Scientist: The target is a dinitrogenase iron-molybdenum cofactor biosynthesis protein from Methanosarcinales: MKICATAESDNLDAAVAQHFGKSPYFIFVDSVTMEWEVVENPADRTEKGAGMQVAPILIERDVDLLITGKVGTNTSQILATAEIKVVQGVTGSVREALEEHKKMWTE

The starting nanobody, numbered sequentially along its chain, is: EVQLVESGGGQVETGGSLRLSCQASGSPLSRYYVAWFRQRPGKEREFVATINPDGSRTTYGSSVKGRFTISRDNAKSTVYLQMNSLKPEDTAVYYCYAIRKRLSSWGQGTQVTVSS

The predicted pose of the binder on its target:
Amino acid sequence: MKICATAESDNLDAAVAQHFGKSPYFIFVDSVTMEWEVVENPADRTEKGAGMQVAPILIERDVDLLITGKVGTNTSQILATAEIKVVQGVTGSVREALEEHKKMWTE
Amino acid sequence: EVQLVESGGGQVETGGSLRLSCQASGSPLSRYYVAWFRQRPGKEREFVATINPDGSRTTYGSSVKGRFTISRDNAKSTVYLQMNSLKPEDTAVYYCYAIRKRLSSWGQGTQVTVSS
């Protein structure tokens, strides 16, 4: 399973960022190997529709699960169409969020 | 797999209008969310507009809302972007992007140039 978490900094101990499209960083995690990669958000964070700008990044990376604070309604619909499950309302560190949601991976 | 071809780009003066087309082949476009993105010179690719499969919902980037209209004709497997009141800042390569479940595809892009 391929997981994306929004992050305030460039490592797993970072706080989960509370707004998907405006997150400073995205952390991509392979649930089988536990390898992870950080990508700095390339979107223009001041534009409305920032979540729509980043959704293709997740889709093209075959993300299965997104862990974040909030996702806008239109962005959520696109992610659902791409079969990306979204866990909203997440707080704490990325590492804690990954551990707390391991049961969703069914591995 | 769906293949997308954009057309309708070109040069137009400030205040003018253009209509872009995104035509699909290989699969019916009627099952896809379709979005327009653009890449302005020296900038990252940015969201312009999206339309759901039956055309009942549309969303626009803030810089184009009120000036651009996305629409679709599923019988022709085509999505359109009507661009009115064009500004030099709208100069970009415009890309069509289609998504259905885990399938996605980009078109090759069409150049729009708005002269002052």

Colleague: All the structures and outcomes here are computed predictions, untested by experiment.

Scientist: The binder's Y33, in CDR1, rests against the target's I78 and T81. How does Y33L compare with the starting design?

Colleague: It probably outperforms it, and becomes the running best. L33 keeps the I78 contact, and a smaller hydrophobic side chain may fit that helix better. Elsewhere, binder R102 trades contact with target E83 for a hydrogen bond to V63's backbone, while binder T59 loses its hydrogen bond to target N74.

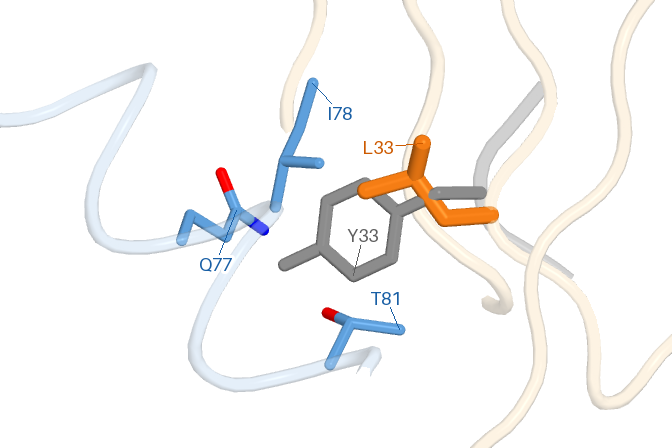
Y33L, with the old side chain gray, the new one orange, and target residues Q77, I78 and T81 blue. Throughout, dashed lines are the polar contacts of just the one model drawn; the text counts only contacts that most of the models share.

Scientist: In CDR2, R57 hydrogen-bonds to target Q77. In CDR3, R100 grazes target T81, while K101 bonds to it backbone to backbone and touches E83. Is predicted binding impaired by R57K, R100H and K101A?

Colleague: Yes, it's impaired in the prediction. The binder docks differently, with K57 against target T81, H100 making no lasting contact, and A101 skimming target P56 and E60. The lost backbone bond may matter, but no swap is isolated.

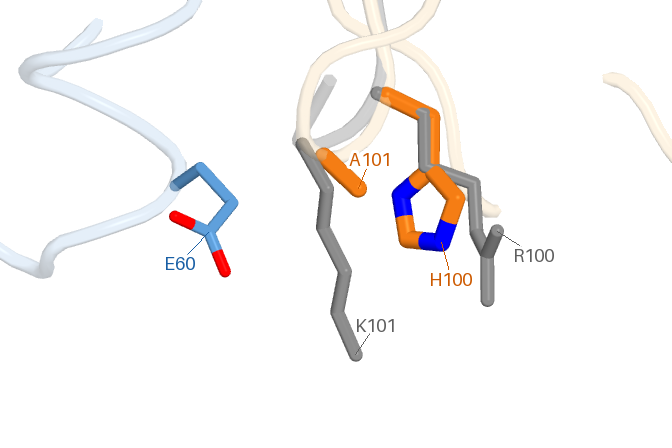
K101A and R100H near target E60, with the old binder laid onto the new pose.

Scientist: CDR3's R102 forms a salt bridge with target D64 and hydrogen-bonds to the backbones of D62, V63 and A82. Binder S104 brushes target I59 and E60. Are R102N and S104V tolerated?

Colleague: No, predicted affinity drops. The pose shifts, putting N102 against target E60 and V104 against target P56. Short, neutral asparagine probably can't replace arginine's hold on that acidic loop, though valine may contribute too.

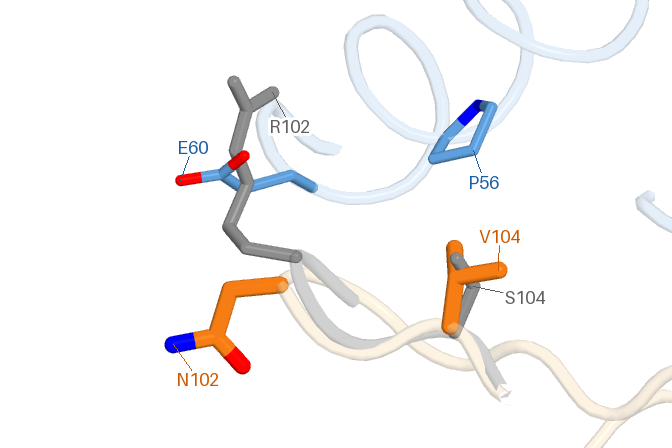
R102N and S104V with target P56 and E60, the old binder overlaid on the new pose.

Scientist: Binder L33 touches target I78, R57 bonds to target Q77, and R102 holds that loop. Briefly: L33D, R57S, R102K and binding?

Colleague: They're predicted to impair it. D33 hydrogen-bonds to target T81, S57 loses steady contact, and K102 retains the links to target V63 and D64 only. Putting a charge beside hydrophobic I78 is one plausible cost.

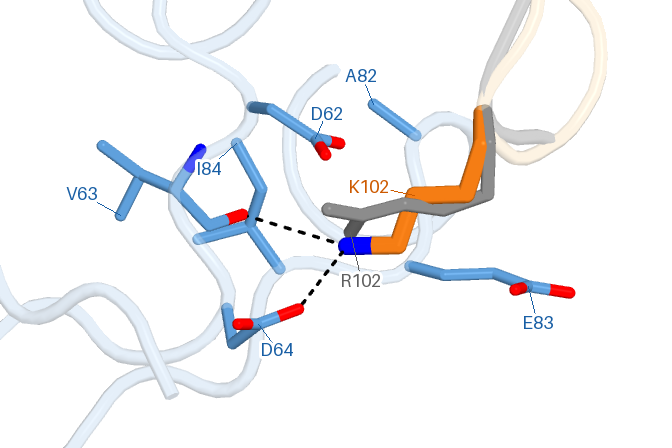
R102K with target D62, V63, D64, A82 and E83.

Scientist: CDR2's T59 lies against target N74, and CDR3's Y97 against target P56. Do T59M and Y97M hurt binding?

Colleague: Yes, they're expected to hurt it. Both methionines keep those same partners, so the contacts don't explain the decline.

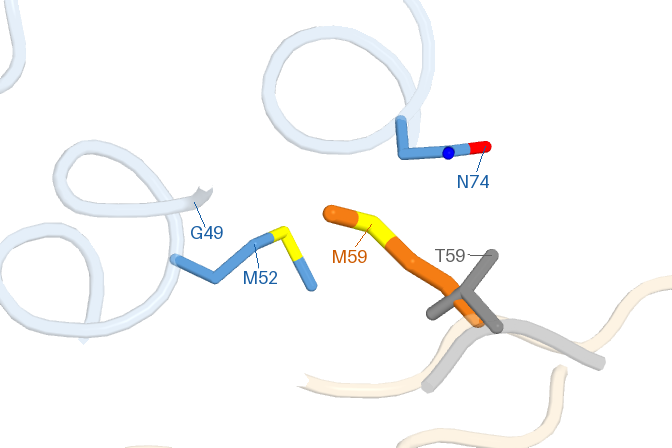
T59M with target G49, M52 and N74.

Scientist: Binder K101 has its backbone bond to target T81 and leans on E83. How does the K101F mutant compare with the running best?

Colleague: It probably underperforms it by a wide margin. No reliable pose emerges, so there are no new contacts to read. Losing the positive charge beside acidic E83 may be part of it.

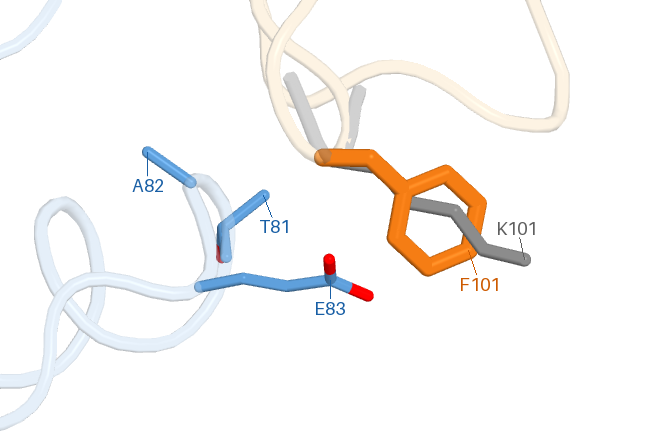
K101F laid onto the earlier design's pose, with target T81, A82 and E83.

Scientist: Is Y97G, which removes the binder's ring from target P56, tolerated without loss of affinity?

Colleague: No, predicted affinity falls sharply, and the binder can't be placed with confidence. Glycine presumably leaves a gap over the proline and may loosen the binder's own backbone.

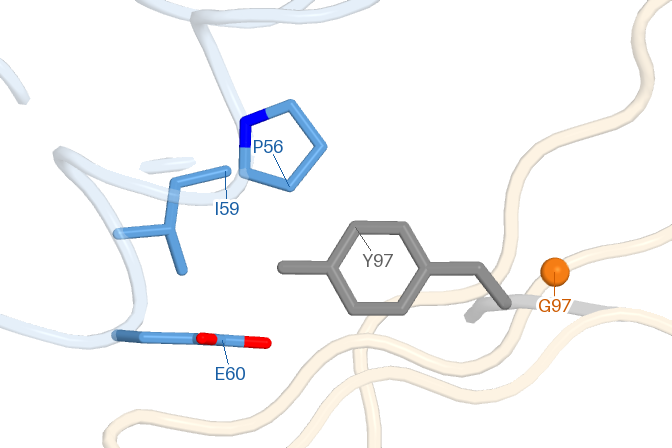
Y97G with target P56, I59 and E60.

Scientist: Binder T59 touches target N74, and CDR3's I99 sits against target I59 and A82. What do T59D and I99V do to binding?

Colleague: They're predicted to improve it, and both carry forward. D59 adds a hydrogen bond to N74, while V99 keeps isoleucine's partners and also meets target I78. A good hydrogen-bond acceptor, a neater hydrophobic fit, or both could be responsible.

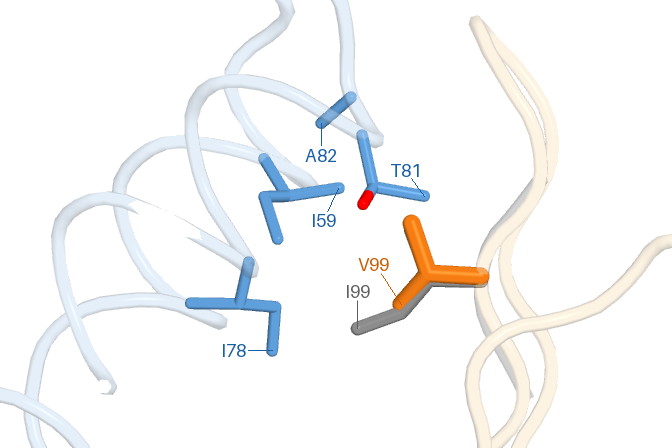
I99V with target I59, I78, T81 and A82.

Scientist: In this new running best, binder R102 only grazes target D64. Does R102Y hurt binding?

Colleague: Yes, the computed loss is large. Y102 finds no steady partner, although binder K101 gains a salt bridge to target E83. The faint original contact hardly explains so big a drop, but positive charge near the acidic loop may count even at a distance.

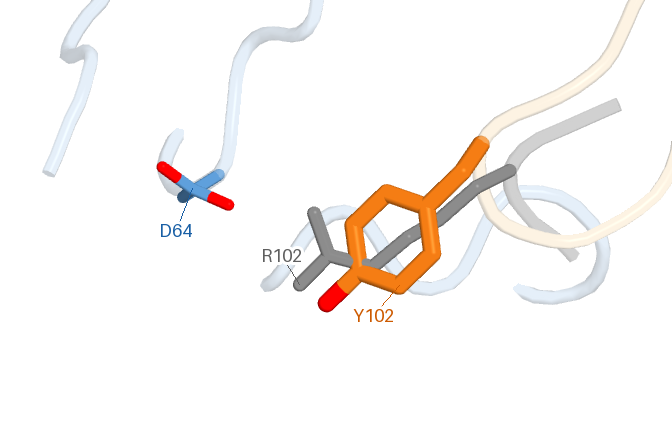
R102Y with target D64.

Scientist: Binder Y97 covers target P56, and K101 meets target T81 and E83. How do Y97S and K101F fare against the running best?

Colleague: The mutant probably does far worse, and it has no trustworthy pose. That echoes the separate losses of the ring and the lysine, though I can't divide the blame.

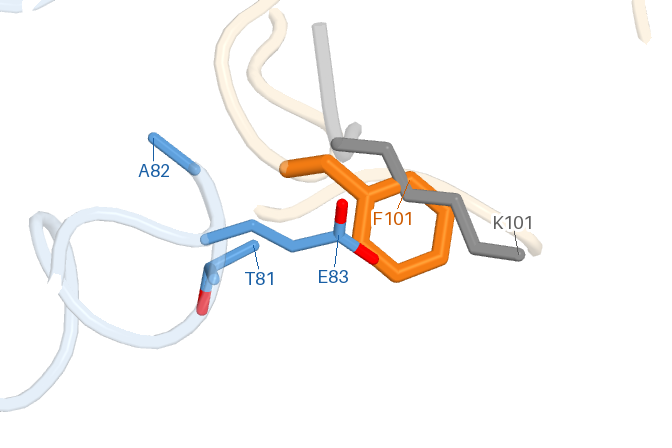
K101F overlaid on the earlier design's pose, beside target T81, A82 and E83.

Scientist: Y97F takes just the hydroxyl off the binder's ring at target P56. Is binding impaired?

Colleague: No, predicted binding is about the same, so the running best keeps tyrosine. F97 touches target P56 and I59, which suggests that the ring matters and the hydroxyl is dispensable.

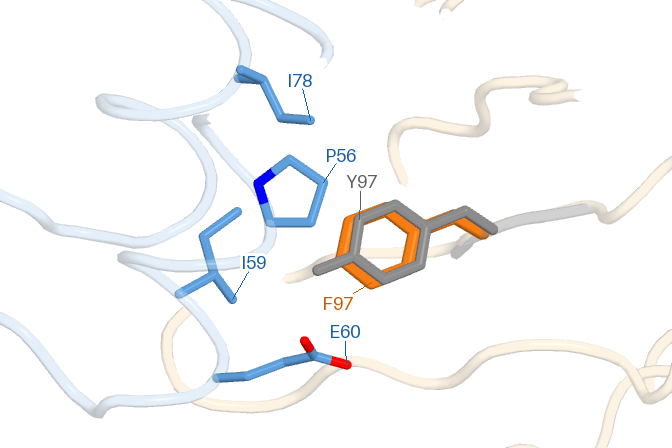
Y97F with target P56, I59, E60 and I78.

Scientist: Binder L33 now nestles against target Q77, I78 and T81. K101 still meets target T81 and E83, while CDR3's L103 has no stable partner. Are L33Y, K101L and L103S tolerated?

Colleague: No, modelled affinity drops steeply. Yet Y33 and L101 keep those contacts, Y33 adds a hydrogen bond to target N74's backbone, and S103 stays unengaged. The contacts don't account for the loss, and an extra hydrogen bond evidently guarantees nothing.

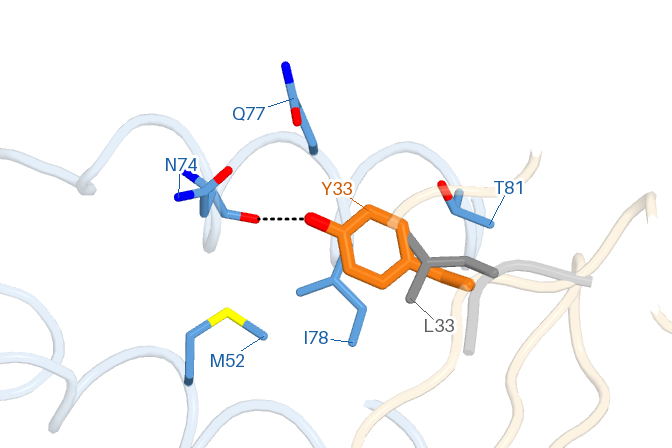
L33Y with target M52, N74, Q77, I78 and T81.

Scientist: In CDR2, T50 lightly touches target M52 and N74, and N52 skims target Q77. Binder Y97 rests on target P56. Briefly: T50S, N52L, Y97A and binding?

Colleague: They're predicted to impair it severely, leaving the pose uncertain. Losing the ring at binder position 97 is a likely contributor, but the CDR2 swaps can't be cleared.

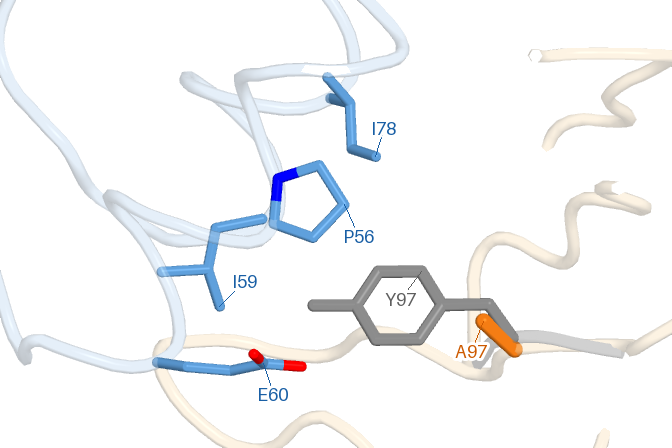
Y97A laid onto the earlier design's pose, with target P56, I59, E60 and I78.

Scientist: Binder R57 now just brushes target T73 and Q77. Does R57S alone hurt binding?

Colleague: No, predicted binding is essentially unchanged, and the running best stands. S57 still grazes Q77, so the long, charged side chain seems to add little here.

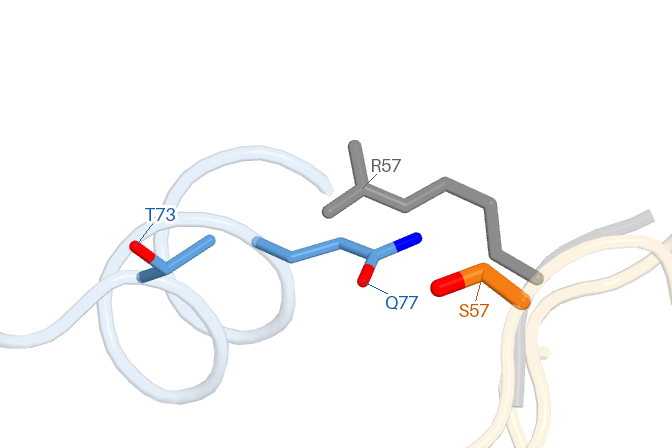
R57S with target T73 and Q77.

Scientist: Binder D59 hydrogen-bonds to target N74, Y97 covers target P56, and V99 fits among target I59, I78 and A82. How does a mutant with D59S, Y97F and V99W compare?

Colleague: It probably falls far below the running best. S59 keeps the hydrogen bond, but F97 moves from P56 to target I59, and W99 misses I78. Binder L33 also loses I78, and framework F37 loses target M52. Bulky tryptophan may wedge the surfaces apart, though it isn't tested alone.

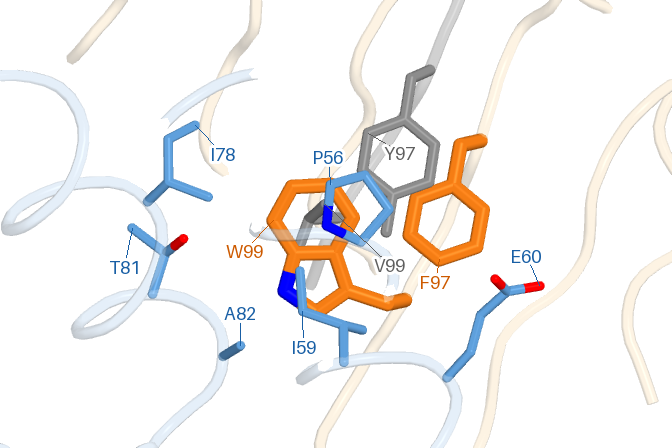
V99W and Y97F with target P56, I59, I78 and A82.

Scientist: Binder R57 skims target T73 and Q77, Y97 sits on target P56, and R100 grazes target T81. Is binding impaired by R57S, Y97F and R100W?

Colleague: Not at all; it's predicted to be enhanced, and this becomes the running best. F97 spans target P56, I59 and I78, while S57 only brushes Q77 and W100 only brushes T81. R57S and Y97F are each neutral alone, which points to R100W or the combination. Tryptophan's slight contact doesn't explain the gain.

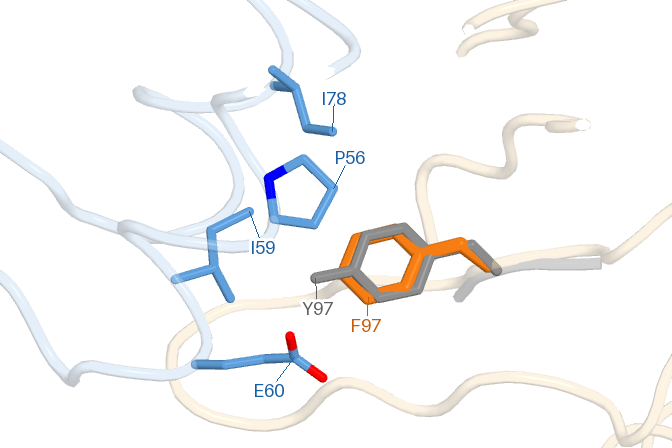
Y97F among target P56, I59, E60 and I78.

Scientist: Binder D59 now forms a salt bridge with target K48 besides bonding to N74. F97 spans that hydrophobic patch, and K101 meets target T81 and E83. Are D59T, F97Y and K101R tolerated?

Colleague: No, predicted affinity declines. T59 touches N74 without either polar bond, and Y97 reaches only target P56. R101 keeps lysine's contacts and adds a salt bridge to E83, and binder V99 picks up T81, but the losses apparently outweigh those gains.

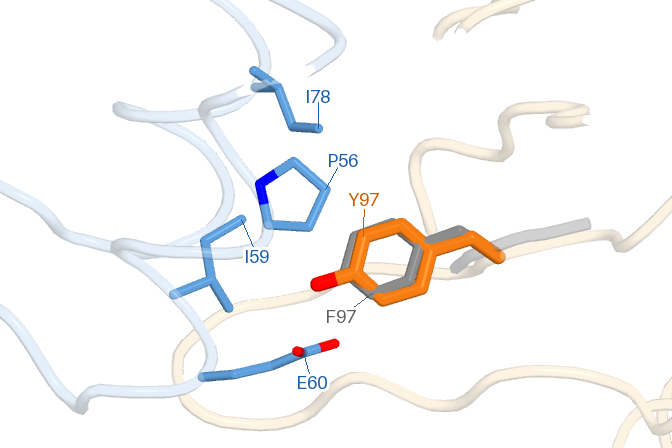
F97Y with target P56, I59, E60 and I78.

Scientist: Binder L33 lies against target Q77, I78 and T81, and N52 just reaches that glutamine. What do L33G and N52D do to binding?

Colleague: They're expected to impair it. G33 merely grazes T81, and D52 stays marginal at Q77. Binder R102 gains a hydrogen bond to target D62's backbone, but losing leucine's cover over the helix plausibly costs more.

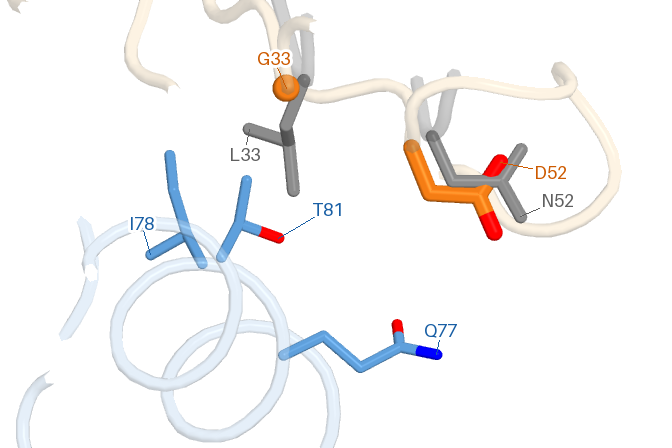
L33G and N52D with target Q77, I78 and T81.

Scientist: Binder K101 still bonds to target T81's backbone and touches E83. Does K101F hurt binding in this running best?

Colleague: Yes, it's predicted to hurt. This time F101 keeps both contacts, so they don't explain the loss. Backbone bonding needs no particular side chain, but lysine's charge probably suits E83 better than a nonpolar ring does.

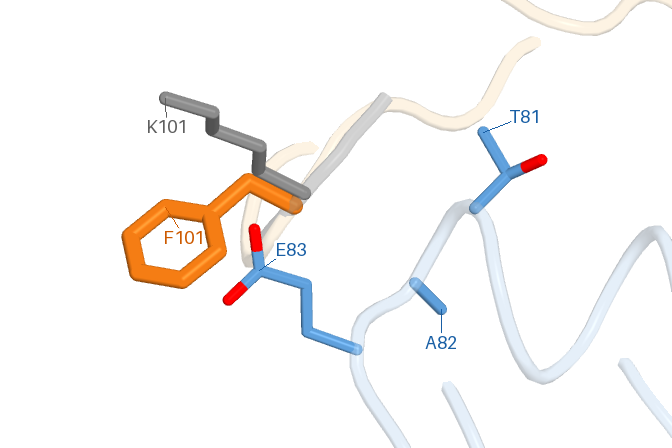
K101F with target T81, A82 and E83.

Scientist: Which design comes out best overall?

Colleague: The one carrying Y33L, R57S, T59D, Y97F, I99V and R100W. It's predicted to be far better than the start, with a confidently modelled interface: EVQLVESGGGQVETGGSLRLSCQASGSPLSRYLVAWFRQRPGKEREFVATINPDGSSTDYGSSVKGRFTISRDNAKSTVYLQMNSLKPEDTAVYYCFAVWKRLSSWGQGTQVTVSS

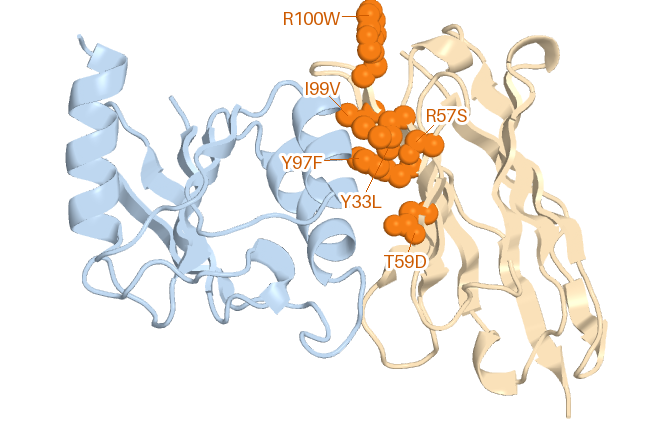
The final complex, with the target pale blue, the binder pale orange, and side chains that differ from the start as orange spheres.

Scientist: So what does this target want from a binder?

Colleague: The predictions favor well-fitted hydrophobic cover over the target's helical M52, P56, I59 and I78. On the binder, that means leucine at 33, an aromatic ring at 97 and a compact branched residue such as valine at 99. Binder F37, F47, T50 and W106 complete that surface.

Around it, they favor complementary charges: binder D59 by target K48 and N74, K101 by target E83 with its backbone bonded to T81, and R102 by target D64. Binder position 57 tolerates serine, and tryptophan at 100 is favored in combination, for unclear reasons.

They disfavor removing the ring at 97, or putting phenylalanine at 101 or tyrosine at 102. Glycine or aspartate at 33 and tryptophan at 99 also look risky, though those swaps appear only alongside others.